User: Which surface does this nanobody cover on its target, a metallo-beta-lactamase domain-containing protein from Phocaeicola vulgatus?

Target: MHAILNTFKSGVGDCVFMRLIKDDATFSIMIDCGKYTPEINLFIKEKLHKHIDLLIVTHIDDDHINGVCEMLIAMPEITIGKIFYNCYQLLSGEGAF

Starting nanobody: QVQLVESGGGVVQAGGSLRLSCAASGSIDNILAVAWYRQAPGNVRRLVAAIRTASGSLNYEDSVRGRFTISRDNAENTVSLQMNSLKPEDTAIYYCNVLTLRRYSGTLERSWGQGTQVTVSS

Co-folded model of the target and the binder:
Amino acid sequence: MHAILNTFKSGVGDCVFMRLIKDDATFSIMIDCGKYTPEINLFIKEKLHKHIDLLIVTHIDDDHINGVCEMLIAMPEITIGKIFYNCYQLLSGEGAF
Amino acid sequence: QVQLVESGGGVVQAGGSLRLSCAASGSIDNILAVAWYRQAPGNVRRLVAAIRTASGSLNYEDSVRGRFTISRDNAENTVSLQMNSLKPEDTAIYYCNVLTLRRYSGTLERSWGQGTQVTVSS
């Protein structure tokens, strides 16, 4: 088993991807994203095939979650296996449009 | 779950305007974003405009920037899309979308409306 790590710099917070590869199986992980870019969009389409097995959001501030939200908006067809987030940072304004 | 009802679609001449509205009801907590998408026949559904709820940040498809305006009304739980200077290539079914994060399960949920047809004739 080996791992491939891809870090995309955005100036406001990195976007980190890891792929765990064993035989023919791949397990994909995304950890935070400050800004979603065309480069990241192409990476997700071509290397991840529009699927992320584990999405980790370490903080709910914009430095960590903004690019995740942008990705979900730009690629409505993406599938996410599981999302982990730090609920300590959840804010009260989330219950309204 | 969130229930979404779109309205405001119709037939309009090129250069005209329409205002789409999307009313939300049901369990509307932990909303991350609200958006409009469109789908022309034989094509995939593509983003038109979106608002991130926490920051208020806006995102527009390049072809609609300066012509379309997305806005929301928290008191009425509605999101609107003002469409000006309409072109035949804007013809599509327009869908409202809400993206939510369920705190307990860590589950990301998308809710879609049934769509409203916009047809722009020359």

Model: It covers a largely hydrophobic patch around target Leu72, Ile73 and Pro76, the strand around Ile83, and the tail ending at Phe97. All structures and binding effects here are computed, not measured. Numbering is sequential along each chain, without an antibody scheme. Mutations are always in the nanobody, and each round is compared with the baseline, the best design so far.

User: Is Thr53Ser/Leu108Tyr/Arg110Gln favourable? CDR2's Thr53 grazes target Phe97. In CDR3, Leu108 rests on target Leu72, while Arg110 contacts target Leu72 and Pro76 and hydrogen-bonds to both backbones.

Model: No, it is predicted to be unfavourable. Ser53 only skims the tail, and Tyr108 adds contacts with target Ile78, Ile80 and Ile83. However, Gln110 bonds only to Leu72, and binder Ser105 loses its backbone bond to target Lys82. Those losses may outweigh the gains.

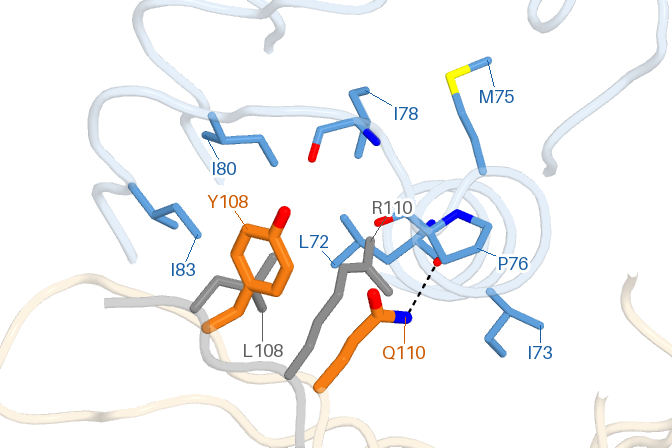
Leu108Tyr/Arg110Gln near target Leu72, Pro76 and Ile80, with old side chains gray, new ones orange and target residues blue. Throughout, dashed lines are the polar contacts of just the one model drawn; the description keeps to bonds found in a majority of the models.

User: Does Arg103Asn make a stronger partner? This CDR3 arginine has a backbone hydrogen bond with target Tyr85.

Model: No, an equivalent one in the prediction, so the baseline stays. Asn103 only brushes target Tyr85 and Leu91, suggesting that the bond is dispensable.

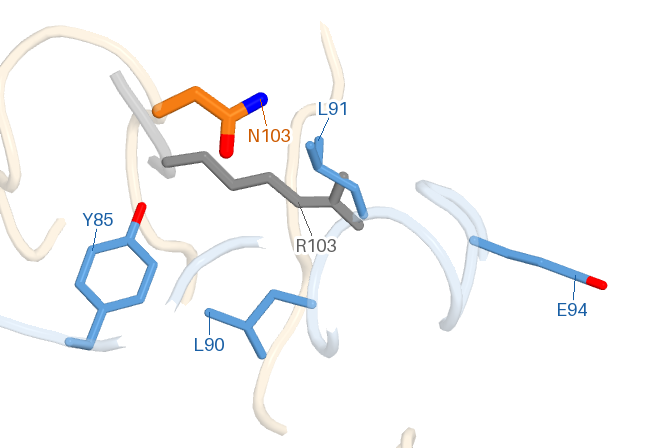
Arg103Asn beside target Tyr85 and Leu91.

User: What comes of Ile28Trp/Asn30Leu/Leu32Tyr in CDR1? Ile28 skims the target's tail, Asn30 pairs backbones with target Glu94, and Leu32 grazes target Cys69.

Model: Predicted binding falls. The variant has no reliable placement on the target, so contacts cannot explain why.

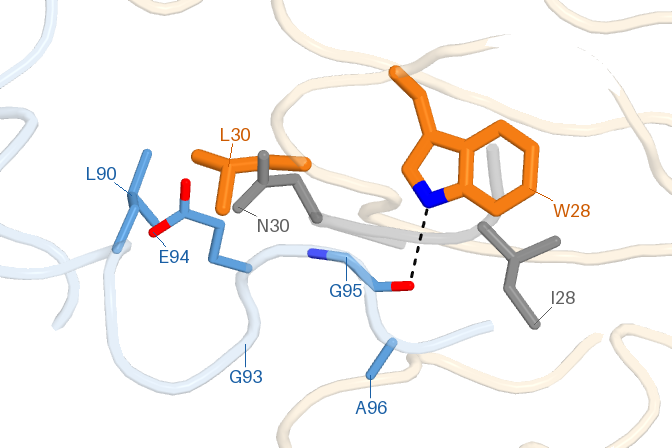
Ile28Trp/Asn30Leu near target Glu94, Gly95 and Ala96.

User: Is Asp29Tyr/Arg110Leu favourable? CDR1's Asp29 lightly meets target Glu94 and Gly95, while Arg110 bonds to the target's backbone.

Model: No, the prediction is strongly unfavourable, with an uncertain pose. Leucine's side chain cannot donate hydrogen bonds, which may matter, though either mutation could be responsible.

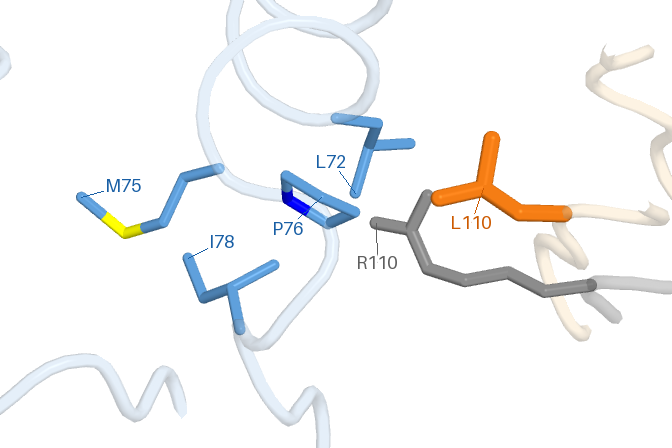
Arg110Leu beside target Leu72 and Pro76.

User: Does Arg52Gly/Arg103Tyr/Thr107Val give a stronger partner? CDR2's Arg52 forms a salt bridge with target Asp62, bonds to Asn66 and lies against Cys69. Arg103 bonds to target Tyr85, and CDR3's Thr107 grazes target Ile83.

Model: No, a much weaker one is expected, and no dependable pose emerges. Glycine removes the whole side chain at 52, a plausible but unisolated cost.

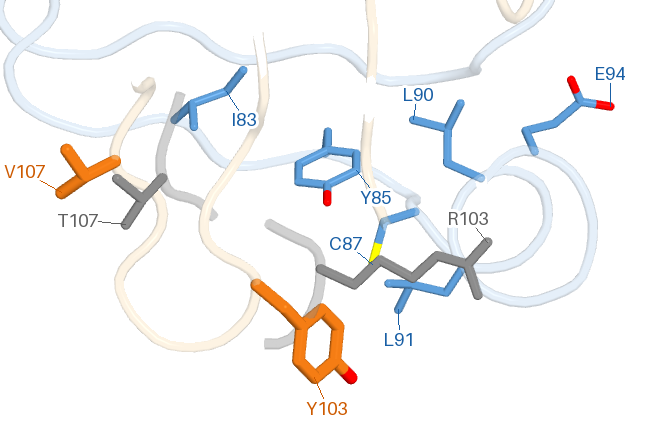
Arg103Tyr/Thr107Val near target Ile83, Tyr85 and Leu91.

User: What is the outcome of Ala50Ile/Arg103Met/Arg110Tyr? CDR2's Ala50 sits against target Ile73, and the arginines bond to target Tyr85, Leu72 and Pro76.

Model: A large predicted reduction, with the arrangement unresolved. Isoleucine might crowd the space alanine fits, but the other mutations cloud that reading.

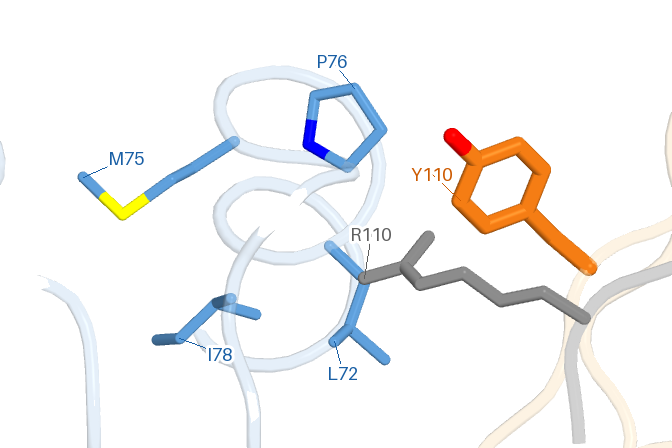
Arg110Tyr beside target Leu72 and Pro76.

User: Is Arg110Leu favourable alone, replacing the arginine that holds target Leu72 and Pro76?

Model: No, it is computed to be highly unfavourable, without a trustworthy pose. This mutation suffices for a large loss even without Asp29Tyr. Hydrophobicity alone apparently cannot replace arginine's reach and hydrogen bonds.

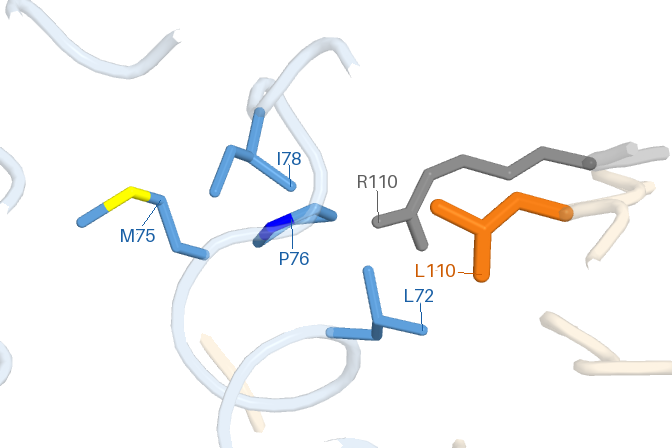
Arg110Leu near target Leu72, Met75 and Pro76.

User: Does Leu101Trp/Gly106Trp/Arg110Val make a stronger partner? In CDR3, Leu101 lies against target Ile83 and Tyr85, Gly106 brushes both, and Arg110 holds target Leu72 and Pro76.

Model: No, a far weaker one is predicted, with no settled placement. Valine shares leucine's inability to donate side-chain hydrogen bonds, so the tryptophans need not be the cause.

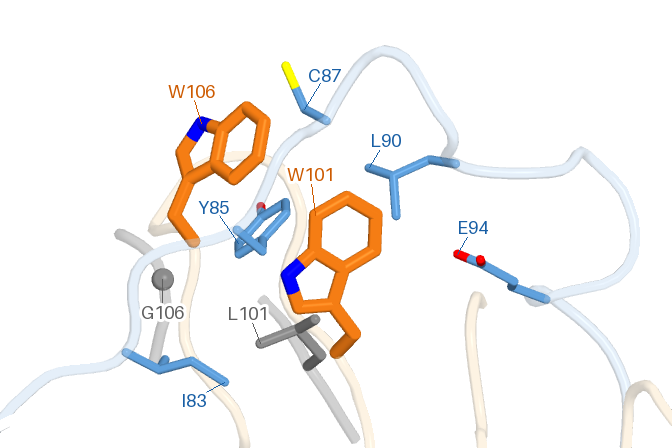
Leu101Trp/Gly106Trp near target Ile83 and Tyr85, with the variant superimposed on the earlier pose.

User: What happens with Ile28Tyr/Arg103Phe/Arg110Phe? Ile28 skims the target's tail, and the arginines bond to target Tyr85, Leu72 and Pro76.

Model: Modelled binding declines, and the pose is doubtful. Phenylalanine also lacks a side-chain donor at 110, though the effects cannot be separated.

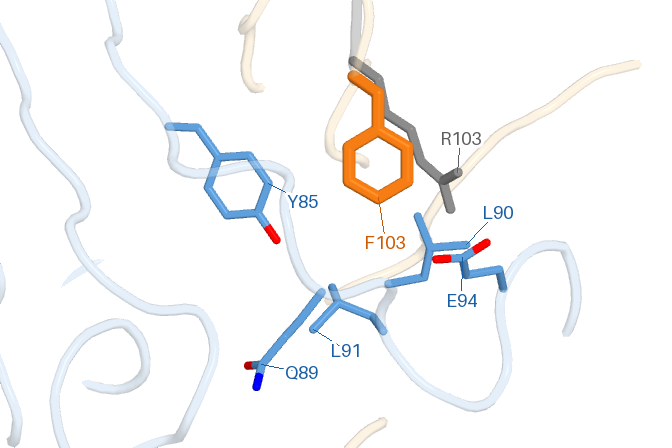
Arg103Phe near target Tyr85, Leu90 and Leu91.

User: Is Arg52Trp/Ser105Trp/Gly106Phe favourable? Arg52 engages target Asp62, Asn66 and Cys69, CDR3's Ser105 has a backbone bond with target Lys82, and Gly106 grazes the target's strand.

Model: It is predicted to be neutral and is not kept. Trp52 trades polar bonds for packing against target Cys69, Leu72 and Ile73. Trp105 retains the Lys82 bond, while Phe106 pairs backbones with target Ile83 and rests on Phe84. Binder Leu101 loses target Ile83 and some CDR1 contacts go, so gains and losses may cancel.

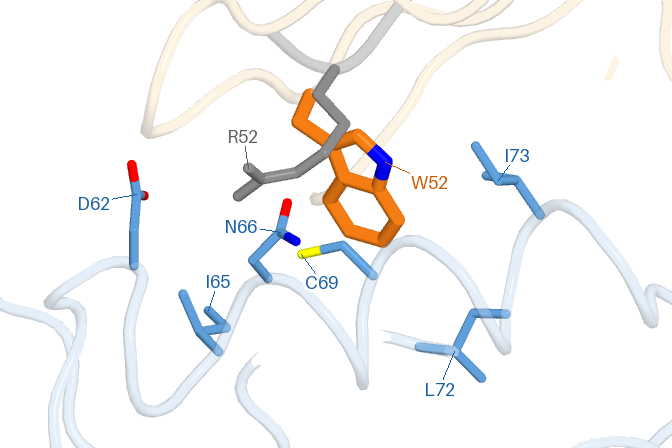
Arg52Trp among target Asp62, Cys69, Leu72 and Ile73.

User: Does Leu108Phe/Arg110Ile give a stronger partner? Both original residues touch target Leu72, and Arg110 also holds Pro76.

Model: No, a much weaker one is expected, with no credible pose. Ile110 probably shares Leu110's drawback, leaving the effect of Phe108 unknown.

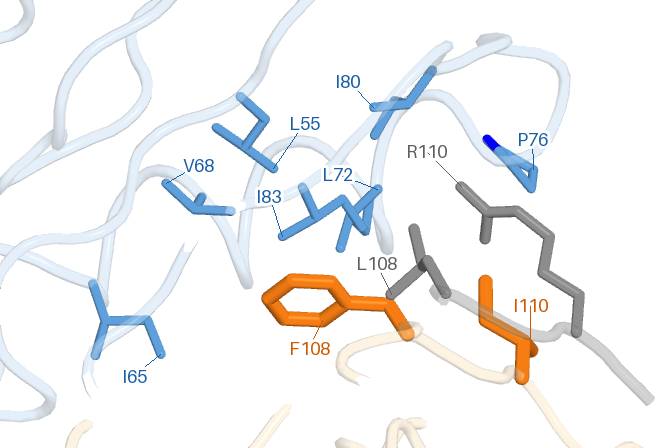
Leu108Phe/Arg110Ile near target Leu72, Pro76 and Ile83.

User: What does Ile31Gln do? This CDR1 isoleucine pairs backbones with target Glu94 and leans on Phe97.

Model: There is no meaningful predicted shift, and the baseline stands. Gln31 makes no lasting contact, and binder Asn30 and Arg72 also release the target's tail. That grip seemingly contributes little.

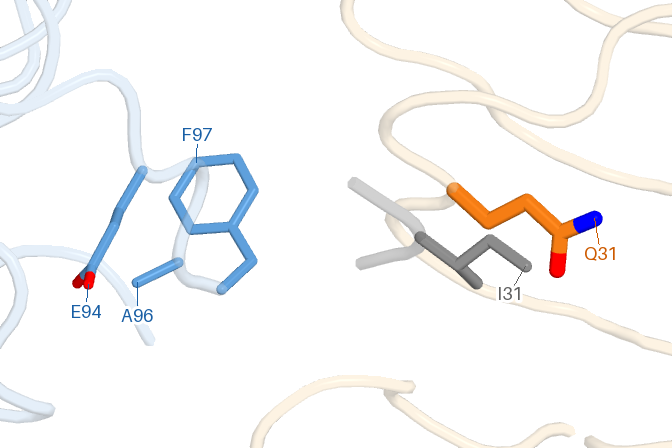
Ile31Gln near target Glu94 and Phe97.

User: Is Arg110Asn favourable, with a polar amide replacing the arginine bonded to target Leu72 and Pro76?

Model: No, the prediction is very unfavourable, and the placement is unreliable. Asparagine can donate hydrogen bonds but is probably too short, suggesting that reach matters too.

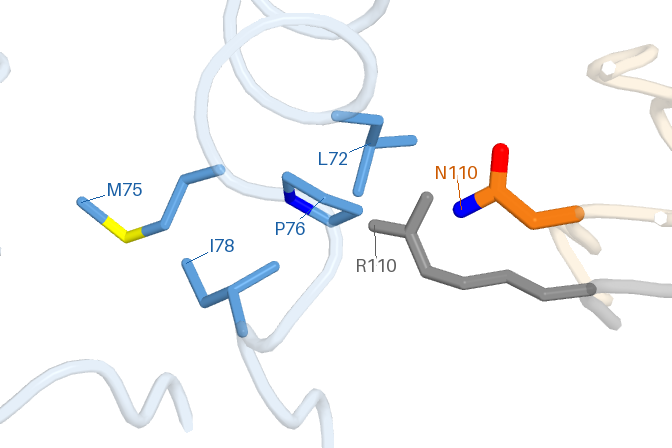
Arg110Asn beside target Leu72 and Pro76.

User: Does Leu108Ile make a stronger partner? The leucine rests on target Leu72.

Model: Yes, a stronger one is predicted, and it becomes the baseline. Ile108 still meets Leu72, but the pose shifts: binder Leu32 gains target Ile65, binder Arg52 gains target Ile73, and several tail contacts disappear. Branching nearer the backbone may seat CDR3 better against this hydrophobic surface.

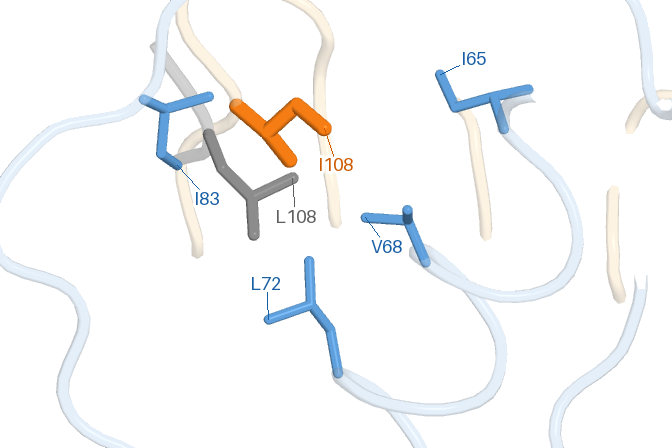
Leu108Ile near target Leu72 and Ile83, with the earlier binder superimposed on the variant's pose.

User: What results from Ala50Glu, where alanine touches target Ile73?

Model: A large reduction in predicted binding, with no convincing pose. A bigger, charged side chain probably fits poorly against hydrophobic Ile73. Size would also fit the earlier Ala50Ile combination.

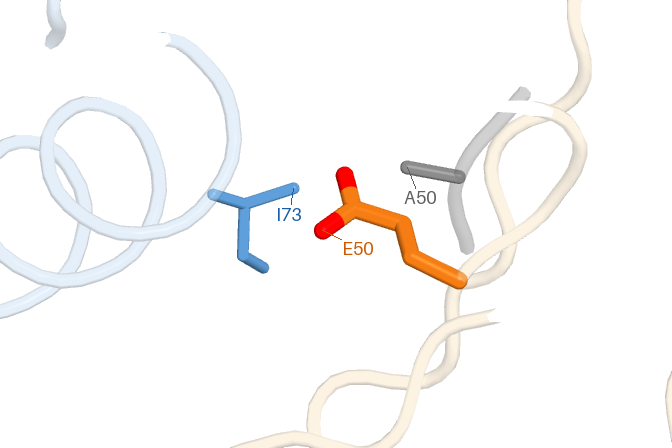
Ala50Glu beside target Ile73.

User: Is Ile28Leu/Gly106Leu favourable? Ile28 now has no stable contact, and Gly106 lightly meets target Ile83, Phe84, Tyr85 and Leu90.

Model: Yes, it is predicted to be favourable, and both mutations join the baseline. Leu106 pairs backbones with target Ile83 and packs against Phe84, while Leu28 merely grazes target Phe97. The pose shifts, restoring framework contacts with Phe97. Leu106 plausibly secures the strand, but it is not isolated, and Phe106 made similar contacts in a neutral combination.

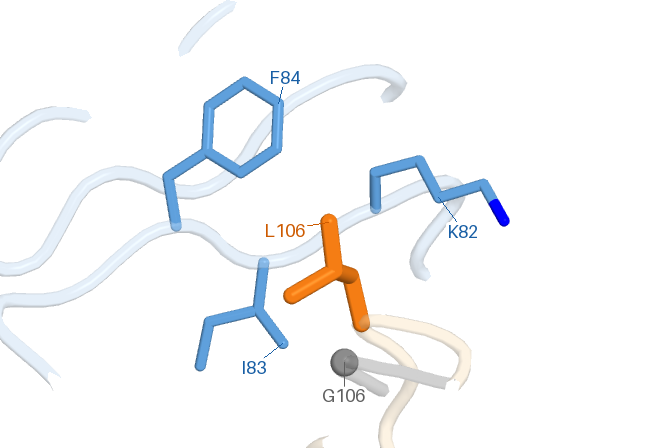
Gly106Leu beside target Lys82, Ile83 and Phe84, with the earlier binder superimposed on the variant's pose.

User: Does Leu32Lys/Arg103Val/Arg110Met give a stronger partner? Leu32 now brushes target Leu72, Arg103 rests on target Leu91, and Arg110 bonds to the backbones of target Leu72, Met75 and Pro76.

Model: No, a far weaker one is computed. Lys32 meets target Cys69 and Val103 meets target Leu90. Met110 touches target Leu72 and Pro76 without hydrogen bonds, and binder Ser105 and Leu106 lose their bonds to the strand. Loosening both CDR3 attachments may explain the drop.

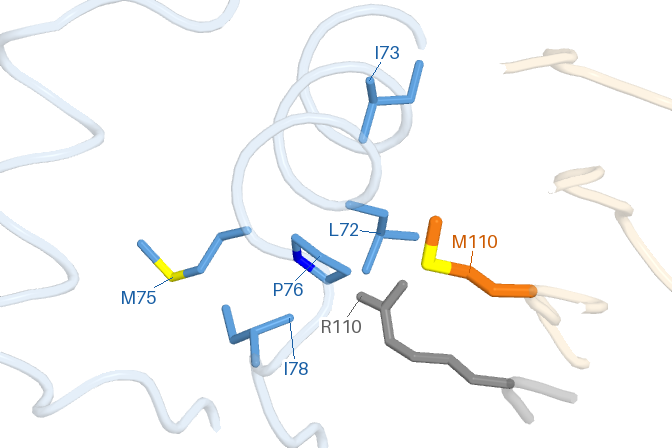
Arg110Met near target Leu72, Met75 and Pro76.

User: What is the outcome of Arg52Ile/Leu99Ile/Arg110Trp? Arg52 engages target Asp62, Asn66 and Cys69, CDR3's Leu99 touches target Leu72, and Arg110 bonds to target Leu72, Met75 and Pro76.

Model: A predicted improvement, and all three are kept. Ile52 gives up the polar bonds and lies against target Cys69 and Glu70, while Ile99 spans target Leu72 and Ile73. Trp110 retains the bond to Leu72's backbone and covers target Leu72, Pro76 and Ile78. Its indole offers both an NH donor and a broad hydrophobic face, which may suit this site, though no mutation earns the credit alone.

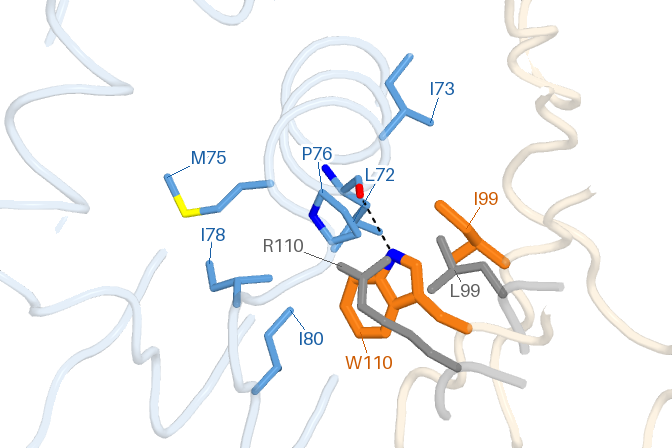
Leu99Ile/Arg110Trp near target Leu72, Ile73, Pro76 and Ile78.

User: Which design is best overall?

Model: The one carrying Ile28Leu/Arg52Ile/Leu99Ile/Gly106Leu/Leu108Ile/Arg110Trp. It is predicted to bind far better than the start, with a confidently modelled interface.

Final nanobody: QVQLVESGGGVVQAGGSLRLSCAASGSLDNILAVAWYRQAPGNVRRLVAAIITASGSLNYEDSVRGRFTISRDNAENTVSLQMNSLKPEDTAIYYCNVITLRRYSLTIEWSWGQGTQVTVSS

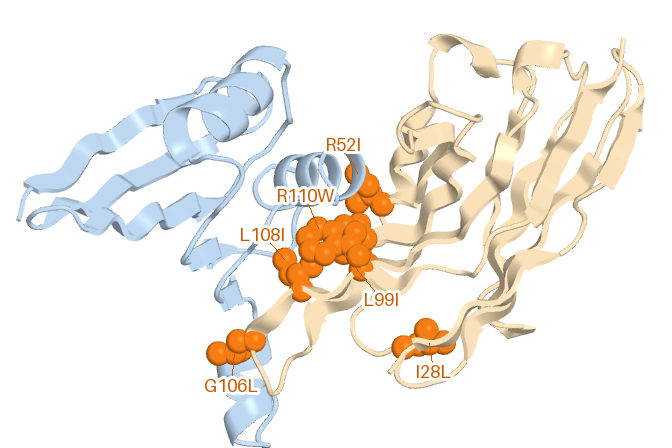
The final complex, with the target pale blue, the binder pale orange and changed side chains as orange spheres.

User: What does this target want from a binder?

Model: The predictions favour hydrophobic coverage secured by backbone hydrogen bonds. Binder Ile99, Ile108 and Trp110 surround target Leu72. Framework Leu47 and a small Ala50 meet target Ile73, framework Tyr37 bonds to its backbone, and framework Trp112 covers target Pro76. Along the target's strand, binder Leu101 and Leu106 supply nonpolar packing, while Ser105 and Leu106 supply backbone bonds.

Binder position 110 appears to need a large side chain that can donate a hydrogen bond to target Leu72, as arginine and tryptophan do. Position 52 can be hydrophobic, and neither its salt bridge nor CDR1's grip on the tail looks essential. The predictions argue against short or purely nonpolar residues at 110, glutamate and perhaps bulk generally at 50, and changes that detach CDR3 from the strand.